User: The target is an HPt domain-containing protein from Algimonas.

Target sequence: MSERQIDFDHLNKYVGGDVALTREIFGLFVHQTEMWGRGLDPASDDDVWESVTHSLKGSAKAVGAVNLATLCEAAEALVGDKRRMGARDVAVQNIEFAIEQIRTEIQRWEHAQSLKDLRGE

Starting nanobody, numbered sequentially: QVQLVESGGGLVQPGGSLRLSCVDSRSISDYPGMNWYRQAPGKERELVAALILDLLSIYADSVKGRFTISRDNAKNTVYLQMRDLKPEDTAVYYCNLEPSNPGEEDPWGQGTQVTVSS

The two are predicted to dock like this:
């Protein structure tokens, strides 16, 4: 089974294997998750919590990260009657770990491209 | 129920311009991606432009520099501004919104015809 978090078949719908466009989408993911991740706070009002988790879900979908998207969708529901003590804390931990896994995959991809550039490929 | 309505197509001469619109009865800010596709007779539907997370615009090589995708959240509308139109741009144009929730349904509108002919 694939251990990758990024769905390159999904990306190819937009980029067709173009390295520069792929790099732009990955840069967008990193920027968006840094921005929205700062607002990922278990203590937030329901509206803020929903907005932040919804936006992180969108970022996940941009790179085809199904696991992160699933985690964000589950977190998005932790409002009102479903807002249980500690549930948001666990959701934040899982989301942050999944984001870091994707960032690591992006760094590996960037490294591989840099090696190709040095060889003139 | 998602209802996408494309409009703004028509018959234009080569070098002309059109602005296509796509309206959704729901807020378009709920969608992570907004796309324009086109399909000429006997051909497969192809991606023309995409606006990802309201920040990154991507274009097919054949339209780069001539087409611009944008949106207006206040009007729940996505636009495709087409300039310097060529006969090969003749097609039915469709907008498509990436669903915010997991699922396989990818609803299509009826499209709007663009015909570029002298």
């Amino acid at each position: 089974m694939s251990e990758r978090q990024i769905d390159f078949d999904h990306l190819n719908k937009y980029v067709g294997g173009d390295v520069a466009l792929t790099r732009e989408i990955f840069g967008l993911f990193v920027h968006q998750t840094e921005m929205w991740g700062r607002g990922l706070d278990p203590a937030s009002d329901d509206d803020v919590w929903e907005s932040v988790t919804h936006s992180l879900k969108g970022s996940a979908k941009a790179v085809g990260a199904v696991n992160l998207a699933t985690l964000c969708e589950a977190a998005e529901a932790l409002v009102g009657d479903k807002r249980r003590m500690g549930a948001r804390d666990v959701a934040v931990q899982n989301i942050e770990f999944a984001i870091e896994q994707i960032r690591t995959e992006i760094q590996r991809w960037e490294h591989a491209q840099s090696l190709k550039d040095l060889r003139g490929e | 129920q998602v209802q996408l309505v494309e409009s703004g197509g028509g018959l234009v001469q080569p070098g002309g311009s059109l602005r296509l619109s796509c309206v959704d009865s729901r807020s378009i800010s709920d969608y992570p991606g907004m796309n324009w596709y086109r399909q000429a007779p006997g051909k497969e539907r192809e991606l023309v432009a995409a606006l990802i997370l309201d920040l990154l615009s991507i274009y097919a090589d054949s339209v780069k520099g001539r087409f611009t995708i944008s949106r207006d959240n206040a009007k729940n509308t996505v636009y495709l501004q087409m300039r310097d139109l060529k006969p090969e741009d003749t097609a039915v144009y469709y907008c498509n919104l990436e669903p915010s929730n997991p699922g396989e349904e990818d609803p299509w509108g009826q499209g709007t015809q663009v015909t570029v002919s002298s």

All structures and effects of mutations here are inferred from a prediction model, not measured.

The first mutant is A50N, in CDR2. What happens?

Model: Binder Ala50 rests against target Tyr14. The modelled interaction gets weaker, with no reliable pose. Asparagine may be too large or polar beside that ring.

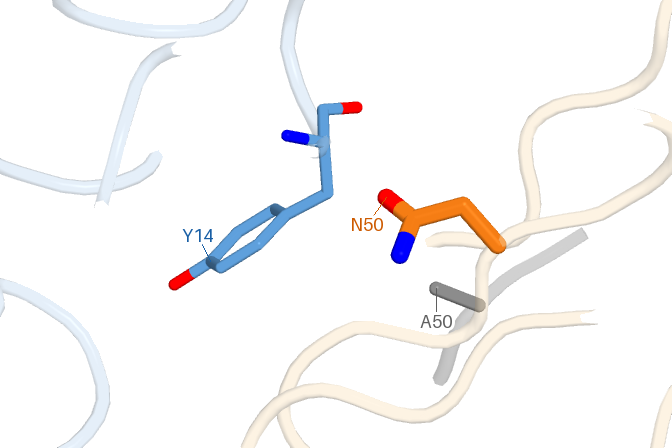
A50N beside target Tyr14, with the old side chain gray, the new one orange and target residues blue. Throughout, dashed lines are the polar contacts of just the one model drawn; the discussion ignores those that don't recur across predictions.

User: What about L55Y?

Model: Binder Leu55 lies against target Leu28. Tyrosine weakens the modelled interaction and leaves the placement uncertain, perhaps because this greasy contact suits a compact nonpolar partner.

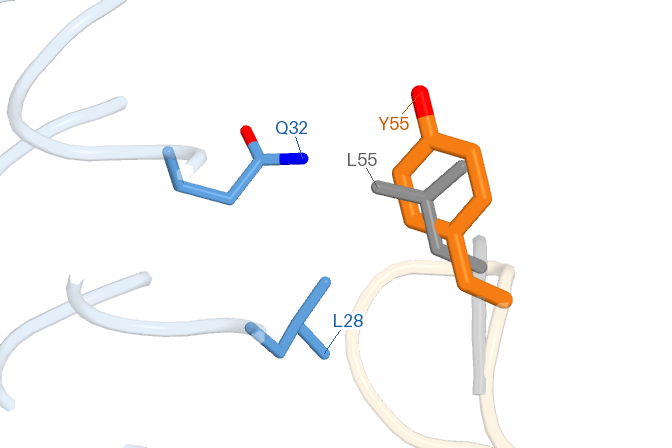
L55Y with target Leu28 and Gln32.

User: And L53H?

Model: Binder Leu53 nestles among target Leu28, Gly58, Ser59 and Ala62. The modelled interaction is weaker, and no convincing pose emerges. A flat, polar ring probably fits this hollow poorly.

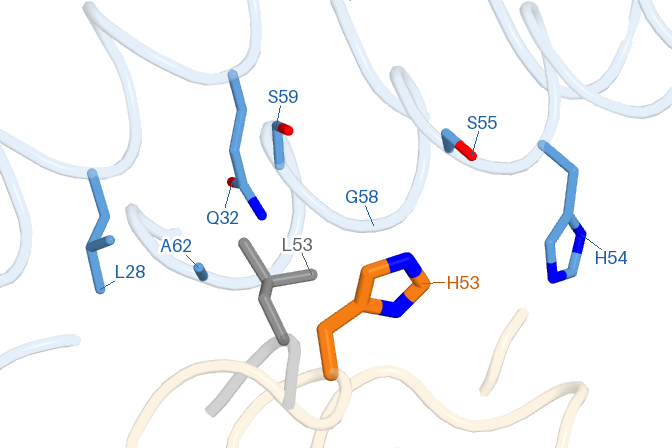
L53H among target Leu28, Gly58, Ser59 and Ala62.

User: What does D30E+L55D+S100D do?

Model: Binder Asp30 grazes target His54, Leu55 meets target Leu28, and Ser100 brushes target Lys57 and Lys61. The modelled interaction weakens, without a dependable pose. Putting charge against Leu28 could be costly, but no mutation is isolated.

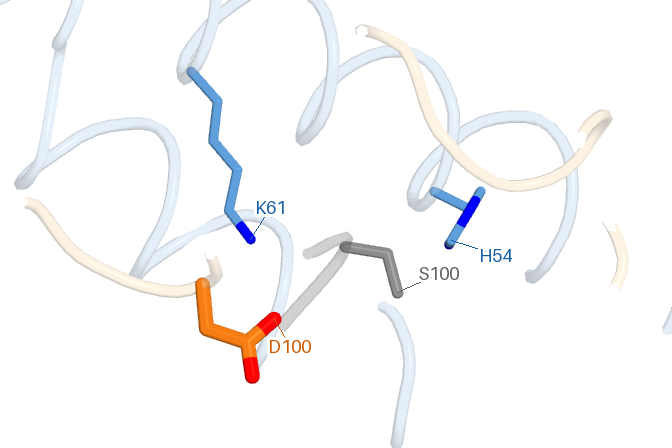
S100D, overlaid on the parent's pose, near target His54 and Lys61.

User: How about P32S, in CDR1?

Model: Binder Pro32 sits against target Gly58 and Lys61. The modelled interaction gets stronger, making this the parent sequence. Serine keeps both contacts, and binder Ser29 gains a backbone hydrogen bond to target His54. Removing proline may let the loop settle differently.

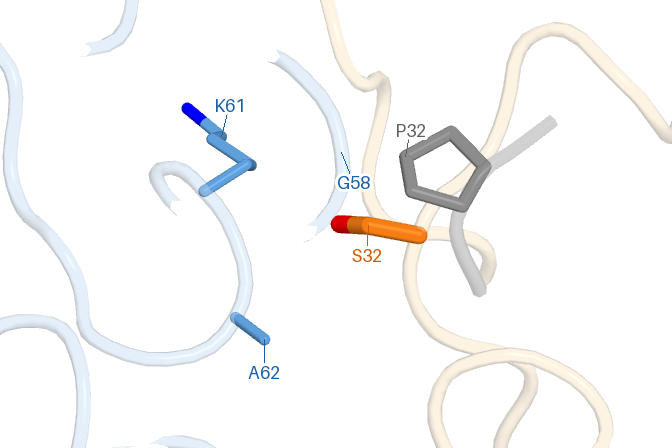
P32S with target Gly58, Lys61 and Ala62.

User: What happens with I52F?

Model: In this parent, binder Ile52 only skims target Leu28 and Ala62. The modelled interaction becomes much weaker, with no trustworthy pose. Light contact need not mean spare room, and the ring may crowd the interface.

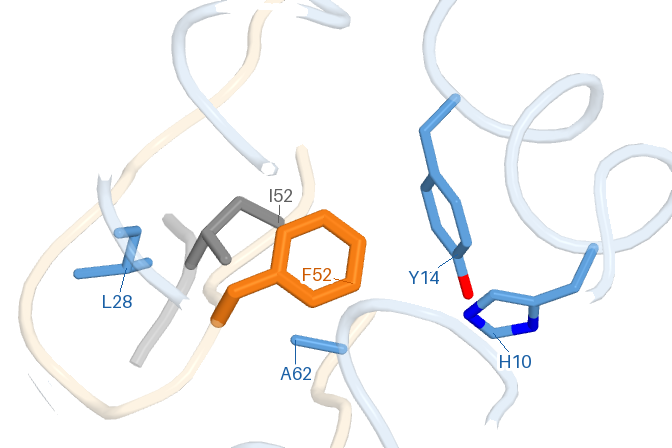
I52F near target Tyr14, Leu28 and Ala62.

User: And P102L, in CDR3?

Model: Binder Pro102 touches target Ala69, Thr70 and Glu73. Leucine strengthens the modelled interaction and is carried forward. It keeps those contacts, reaches target Lys61 and hydrogen-bonds through its backbone to Glu73, plausibly helped by greater reach and a freer backbone. Binder Leu53 also gains a backbone hydrogen bond to target Gln32.

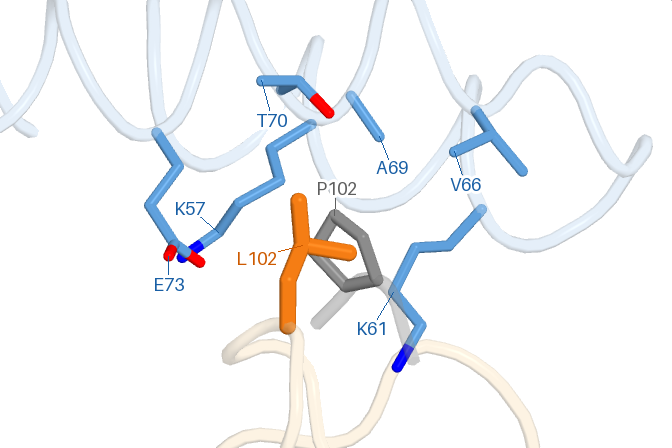
P102L with target Lys61, Ala69, Thr70 and Glu73.

User: What about I28L?

Model: Binder Ile28 has no consistent contact with the target. The modelled interaction gets stronger, so the mutation joins the parent sequence. Leucine makes no lasting contact either, leaving the gain unexplained.

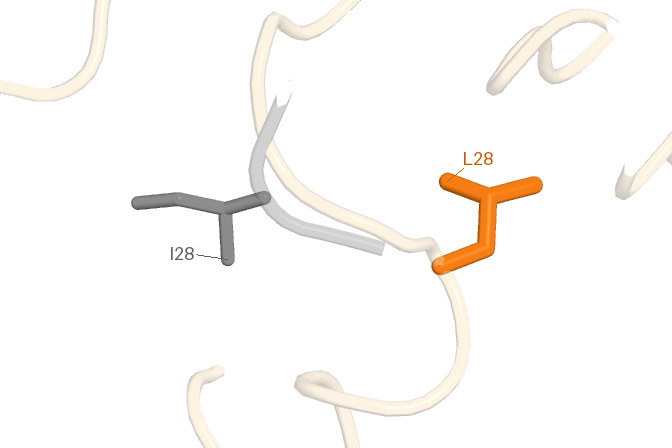
I28L, with the old binder overlaid on the new pose and no target residue close enough to draw.

User: How does L53V fare?

Model: Binder Leu53 now touches target Leu28, Gln32, Ser59, Ala62 and Val63. The modelled interaction is far weaker. Valine meets only target Leu28 and Gly58, and binder Glu98 loses its salt bridge to target Lys13. Valine seems too short to fill the hollow.

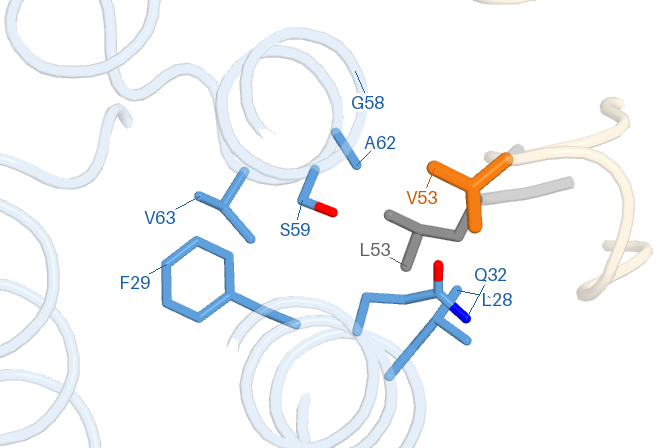
L53V among target Leu28, Gln32, Gly58, Ser59, Ala62 and Val63.

User: What does E98H+N101K+L102Y do?

Model: Binder Glu98 bonds with target Lys13 and Tyr14, Asn101 hydrogen-bonds to target Lys57, and Leu102 covers target Lys61, Ala69, Thr70 and Glu73. The modelled interaction weakens sharply, and the pose is unresolved. Removing an acid and adding a base near target lysines may hurt, as may tyrosine's bulk.

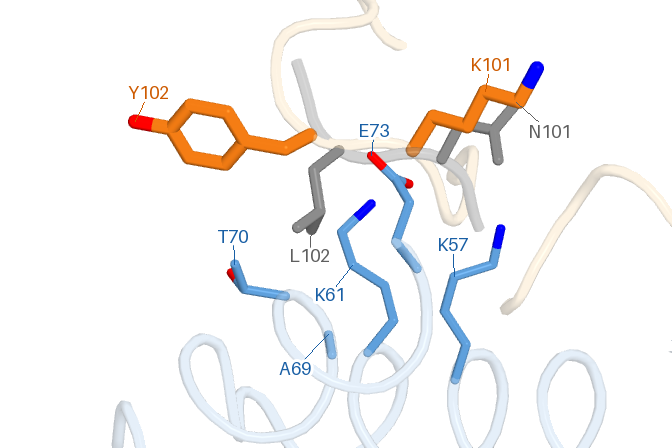
L102Y and N101K, overlaid on the parent's pose, near target Lys57, Lys61 and Glu73.

User: And G33I?

Model: Binder Gly33 hardly reaches target Tyr14. The result is a weaker modelled interaction. Isoleucine does lean on Tyr14, but binder Ile52 loses that ring and Ser32 loses target Gly58, suggesting that the added bulk displaces its neighbours.

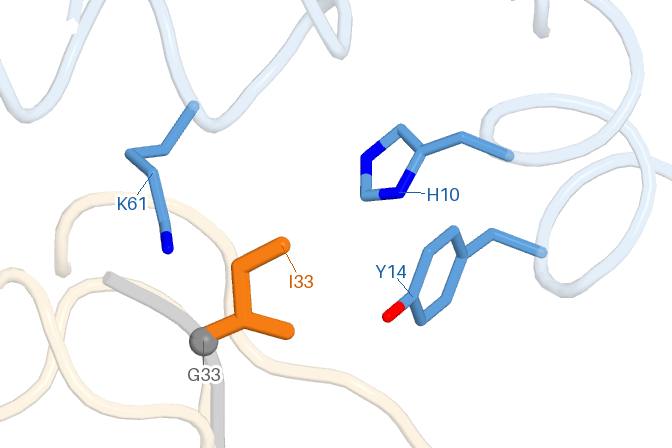
G33I near target His10, Tyr14 and Lys61.

User: What about S32Q+I52V?

Model: Binder Ser32 contacts target Gly58 and Lys61, while Ile52 now contacts target Tyr14 and Ile25. Together the mutations weaken the modelled interaction. Glutamine keeps only Lys61, and valine merely grazes target Tyr14, Leu28 and Ala62. Looser packing at either position could be responsible.

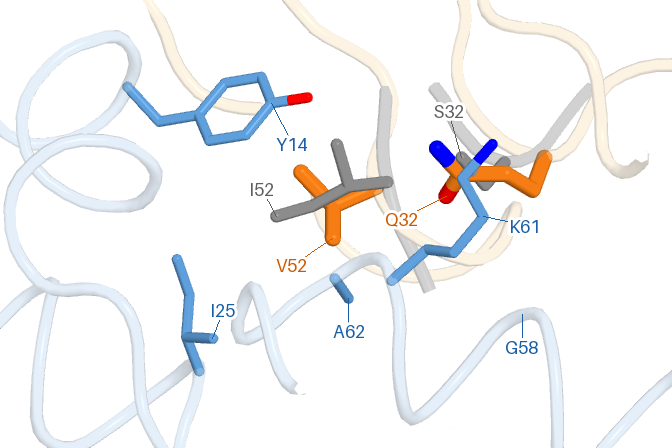
S32Q and I52V with target Tyr14, Ile25, Gly58 and Lys61.

User: How about L53F+I58V?

Model: Binder Leu53 occupies the hollow by target Leu28, and binder Ile58 touches target Tyr14 and Leu21. The modelled interaction gets much weaker. Valine keeps both partners. Phenylalanine reaches target Phe29 but loses target Val63 and the backbone bond to Gln32. The ring may be too big, though its effect is not isolated.

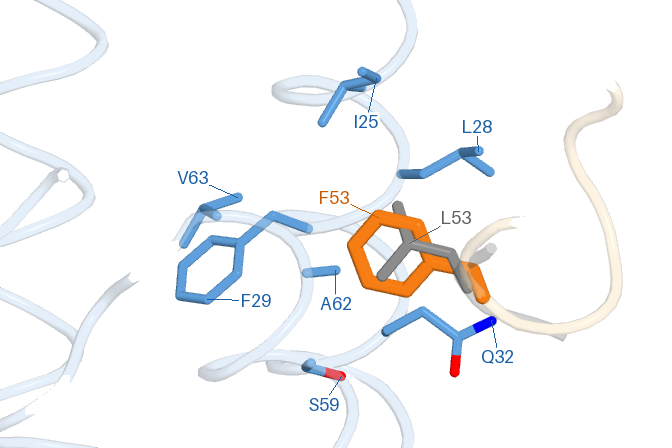
L53F among target Leu28, Phe29, Gln32, Ala62 and Val63.

User: And I58V+N101G?

Model: Binder Ile58 meets target Tyr14 and Leu21, and Asn101 hydrogen-bonds to target Lys57. This pair makes the modelled interaction weaker. Valine retains its contacts, while glycine trades Lys57 for a backbone bond to target Lys61. Thinner packing or a floppier loop might explain it.

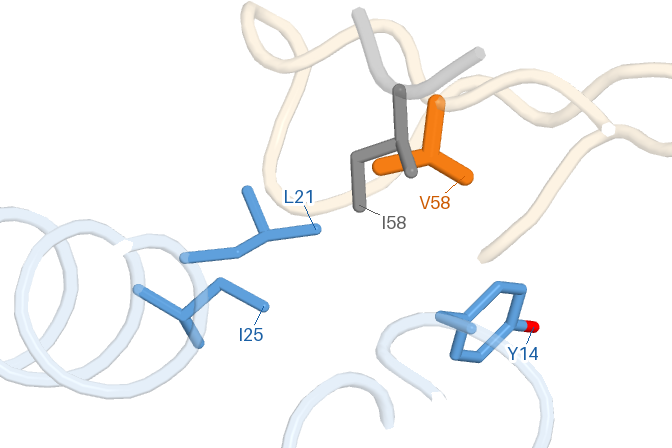
I58V with target Tyr14, Leu21 and Ile25.

User: What happens with S29R+S100V+N101D?

Model: Binder Ser29 has a backbone bond to target His54, Ser100 brushes target Lys57, Gly58, Lys61 and Glu73, and Asn101 bonds to Lys57. The modelled interaction grows stronger, and all three enter the parent sequence. Arginine adds packing against His54, and valine covers His54, Lys57 and Gly58. Aspartate forms a salt bridge with Lys57, though it sits near the like charges of target Glu73 and Glu76. Any of the three may contribute.

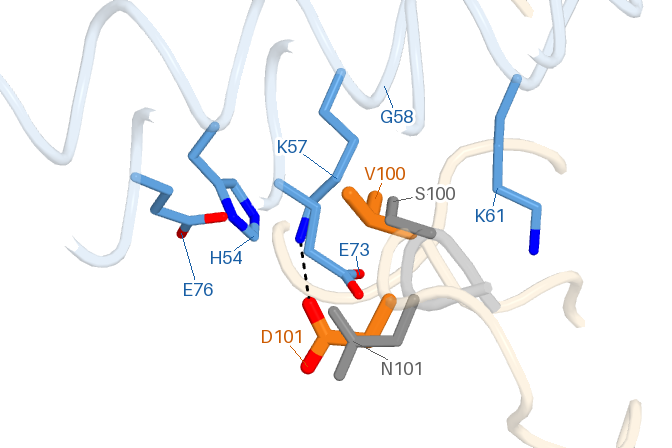
N101D and S100V with target His54, Lys57, Gly58, Glu73 and Glu76.

User: What about S32W+D54E?

Model: Binder Ser32 now touches just target Gly58, and Asp54 skims target Gln32. A stronger modelled interaction makes this the parent sequence. Tryptophan spans target His10, Tyr14, Gly58, Lys61 and Ala62, while glutamate has no regular partner and binder Leu53 loses Gln32. The broad ring is the likelier contributor, but neither mutation appears alone.

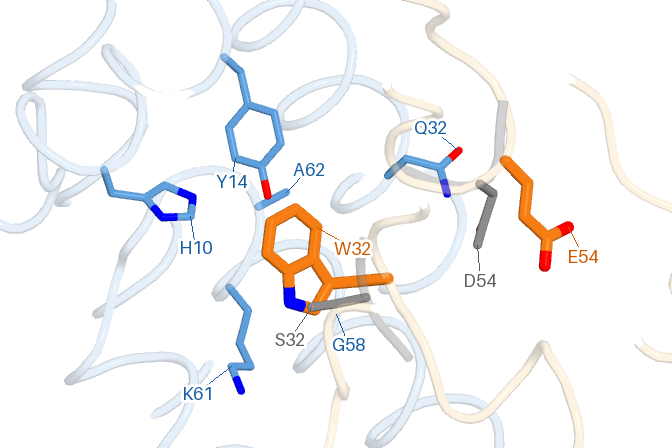
S32W and D54E with target His10, Tyr14, Gln32, Gly58, Lys61 and Ala62.

User: And V100I?

Model: Binder Val100 lies over target His54, Lys57 and Gly58. The modelled interaction stays about the same, so valine remains. Isoleucine covers the same residues and adds a backbone bond to target Lys61; its extra carbon apparently offers little.

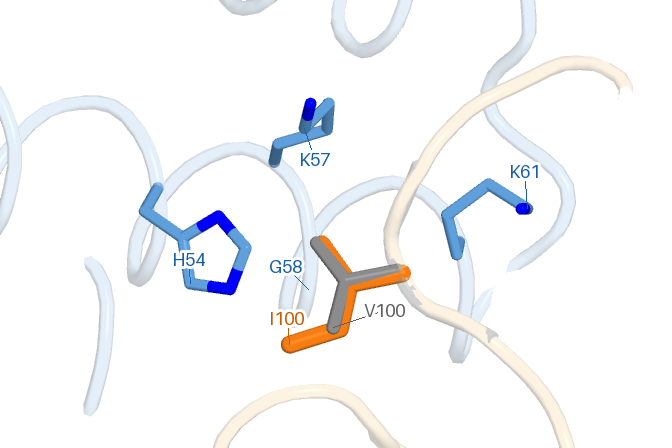
V100I with target His54, Lys57, Gly58 and Lys61.

User: What does D101Q do?

Model: Binder Asp101 pairs with target Lys57, close to target Glu73 and Glu76. There is little change in the modelled interaction, and the parent sequence stands. Glutamine bonds to target Lys61 through the backbone, and the salt bridges at binder positions 98 and 101 disappear. Relief from the nearby acids may offset that loss.

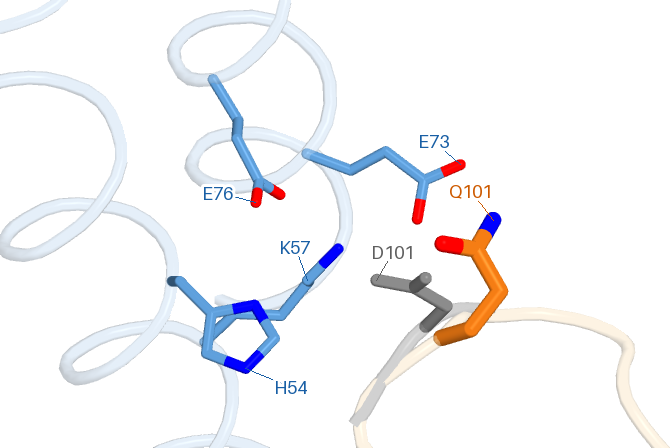
D101Q near target Lys57, Glu73 and Glu76.

User: How about L56K?

Model: Binder Leu56 rests on target Glu24 and Ile25. With lysine, the modelled interaction gets weaker. It keeps both contacts, forms a salt bridge with Glu24 and reaches target Leu28, but binder Leu53 and Leu55 lose Leu28. The charge pair probably cannot repay the disturbed nonpolar packing.

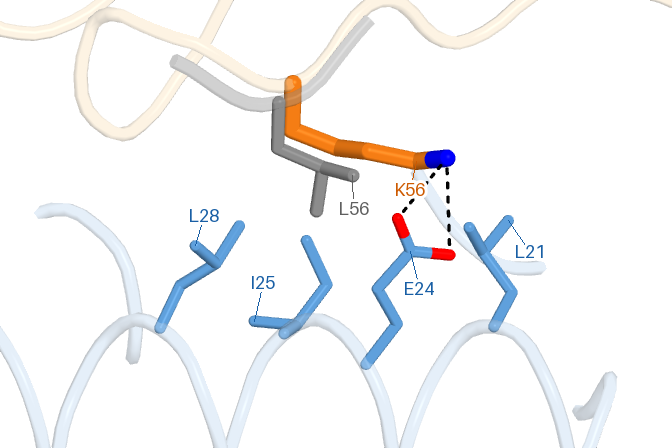
L56K with target Leu21, Glu24, Ile25 and Leu28.

User: Which design is best overall?

Model: The one carrying I28L+S29R+P32W+D54E+S100V+N101D+P102L. Its modelled interaction is far stronger than the starting design's, and its interface is confidently predicted.

Final sequence: QVQLVESGGGLVQPGGSLRLSCVDSRSLRDYWGMNWYRQAPGKERELVAALILELLSIYADSVKGRFTISRDNAKNTVYLQMRDLKPEDTAVYYCNLEPVDLGEEDPWGQGTQVTVSS

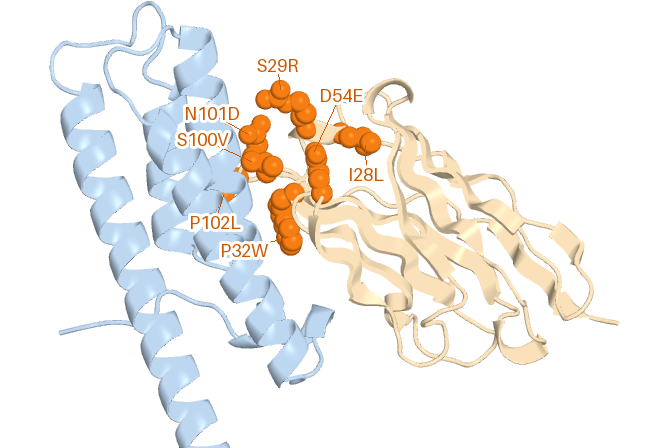
The final complex, with the target pale blue, the binder pale orange and side chains that differ from the start as orange spheres.

User: What does this target want from a binder?

Model: The predictions favor a closely fitted nonpolar CDR2. Leucines at binder positions 53, 55 and 56 cover the surface around target Ile25, Leu28 and Ala62, while Leu47, Ala50, Ile52 and Ile58 surround target Tyr14. In CDR1, they favor a small residue at 33 and serine over proline at 32, with tryptophan there in the best design.

In CDR3, they favor leucine at 102 against target Ala69, Thr70 and Glu73. Valine or isoleucine suits 100, and aspartate or glutamine serves at 101. Binder Glu98 pairs with target Lys13 and Tyr14, though its value is never isolated.

The changes to avoid are rings at binder positions 52, 53 and 55, shortening Leu53, and polar or charged replacements in the nonpolar patch, even when they offer a salt bridge.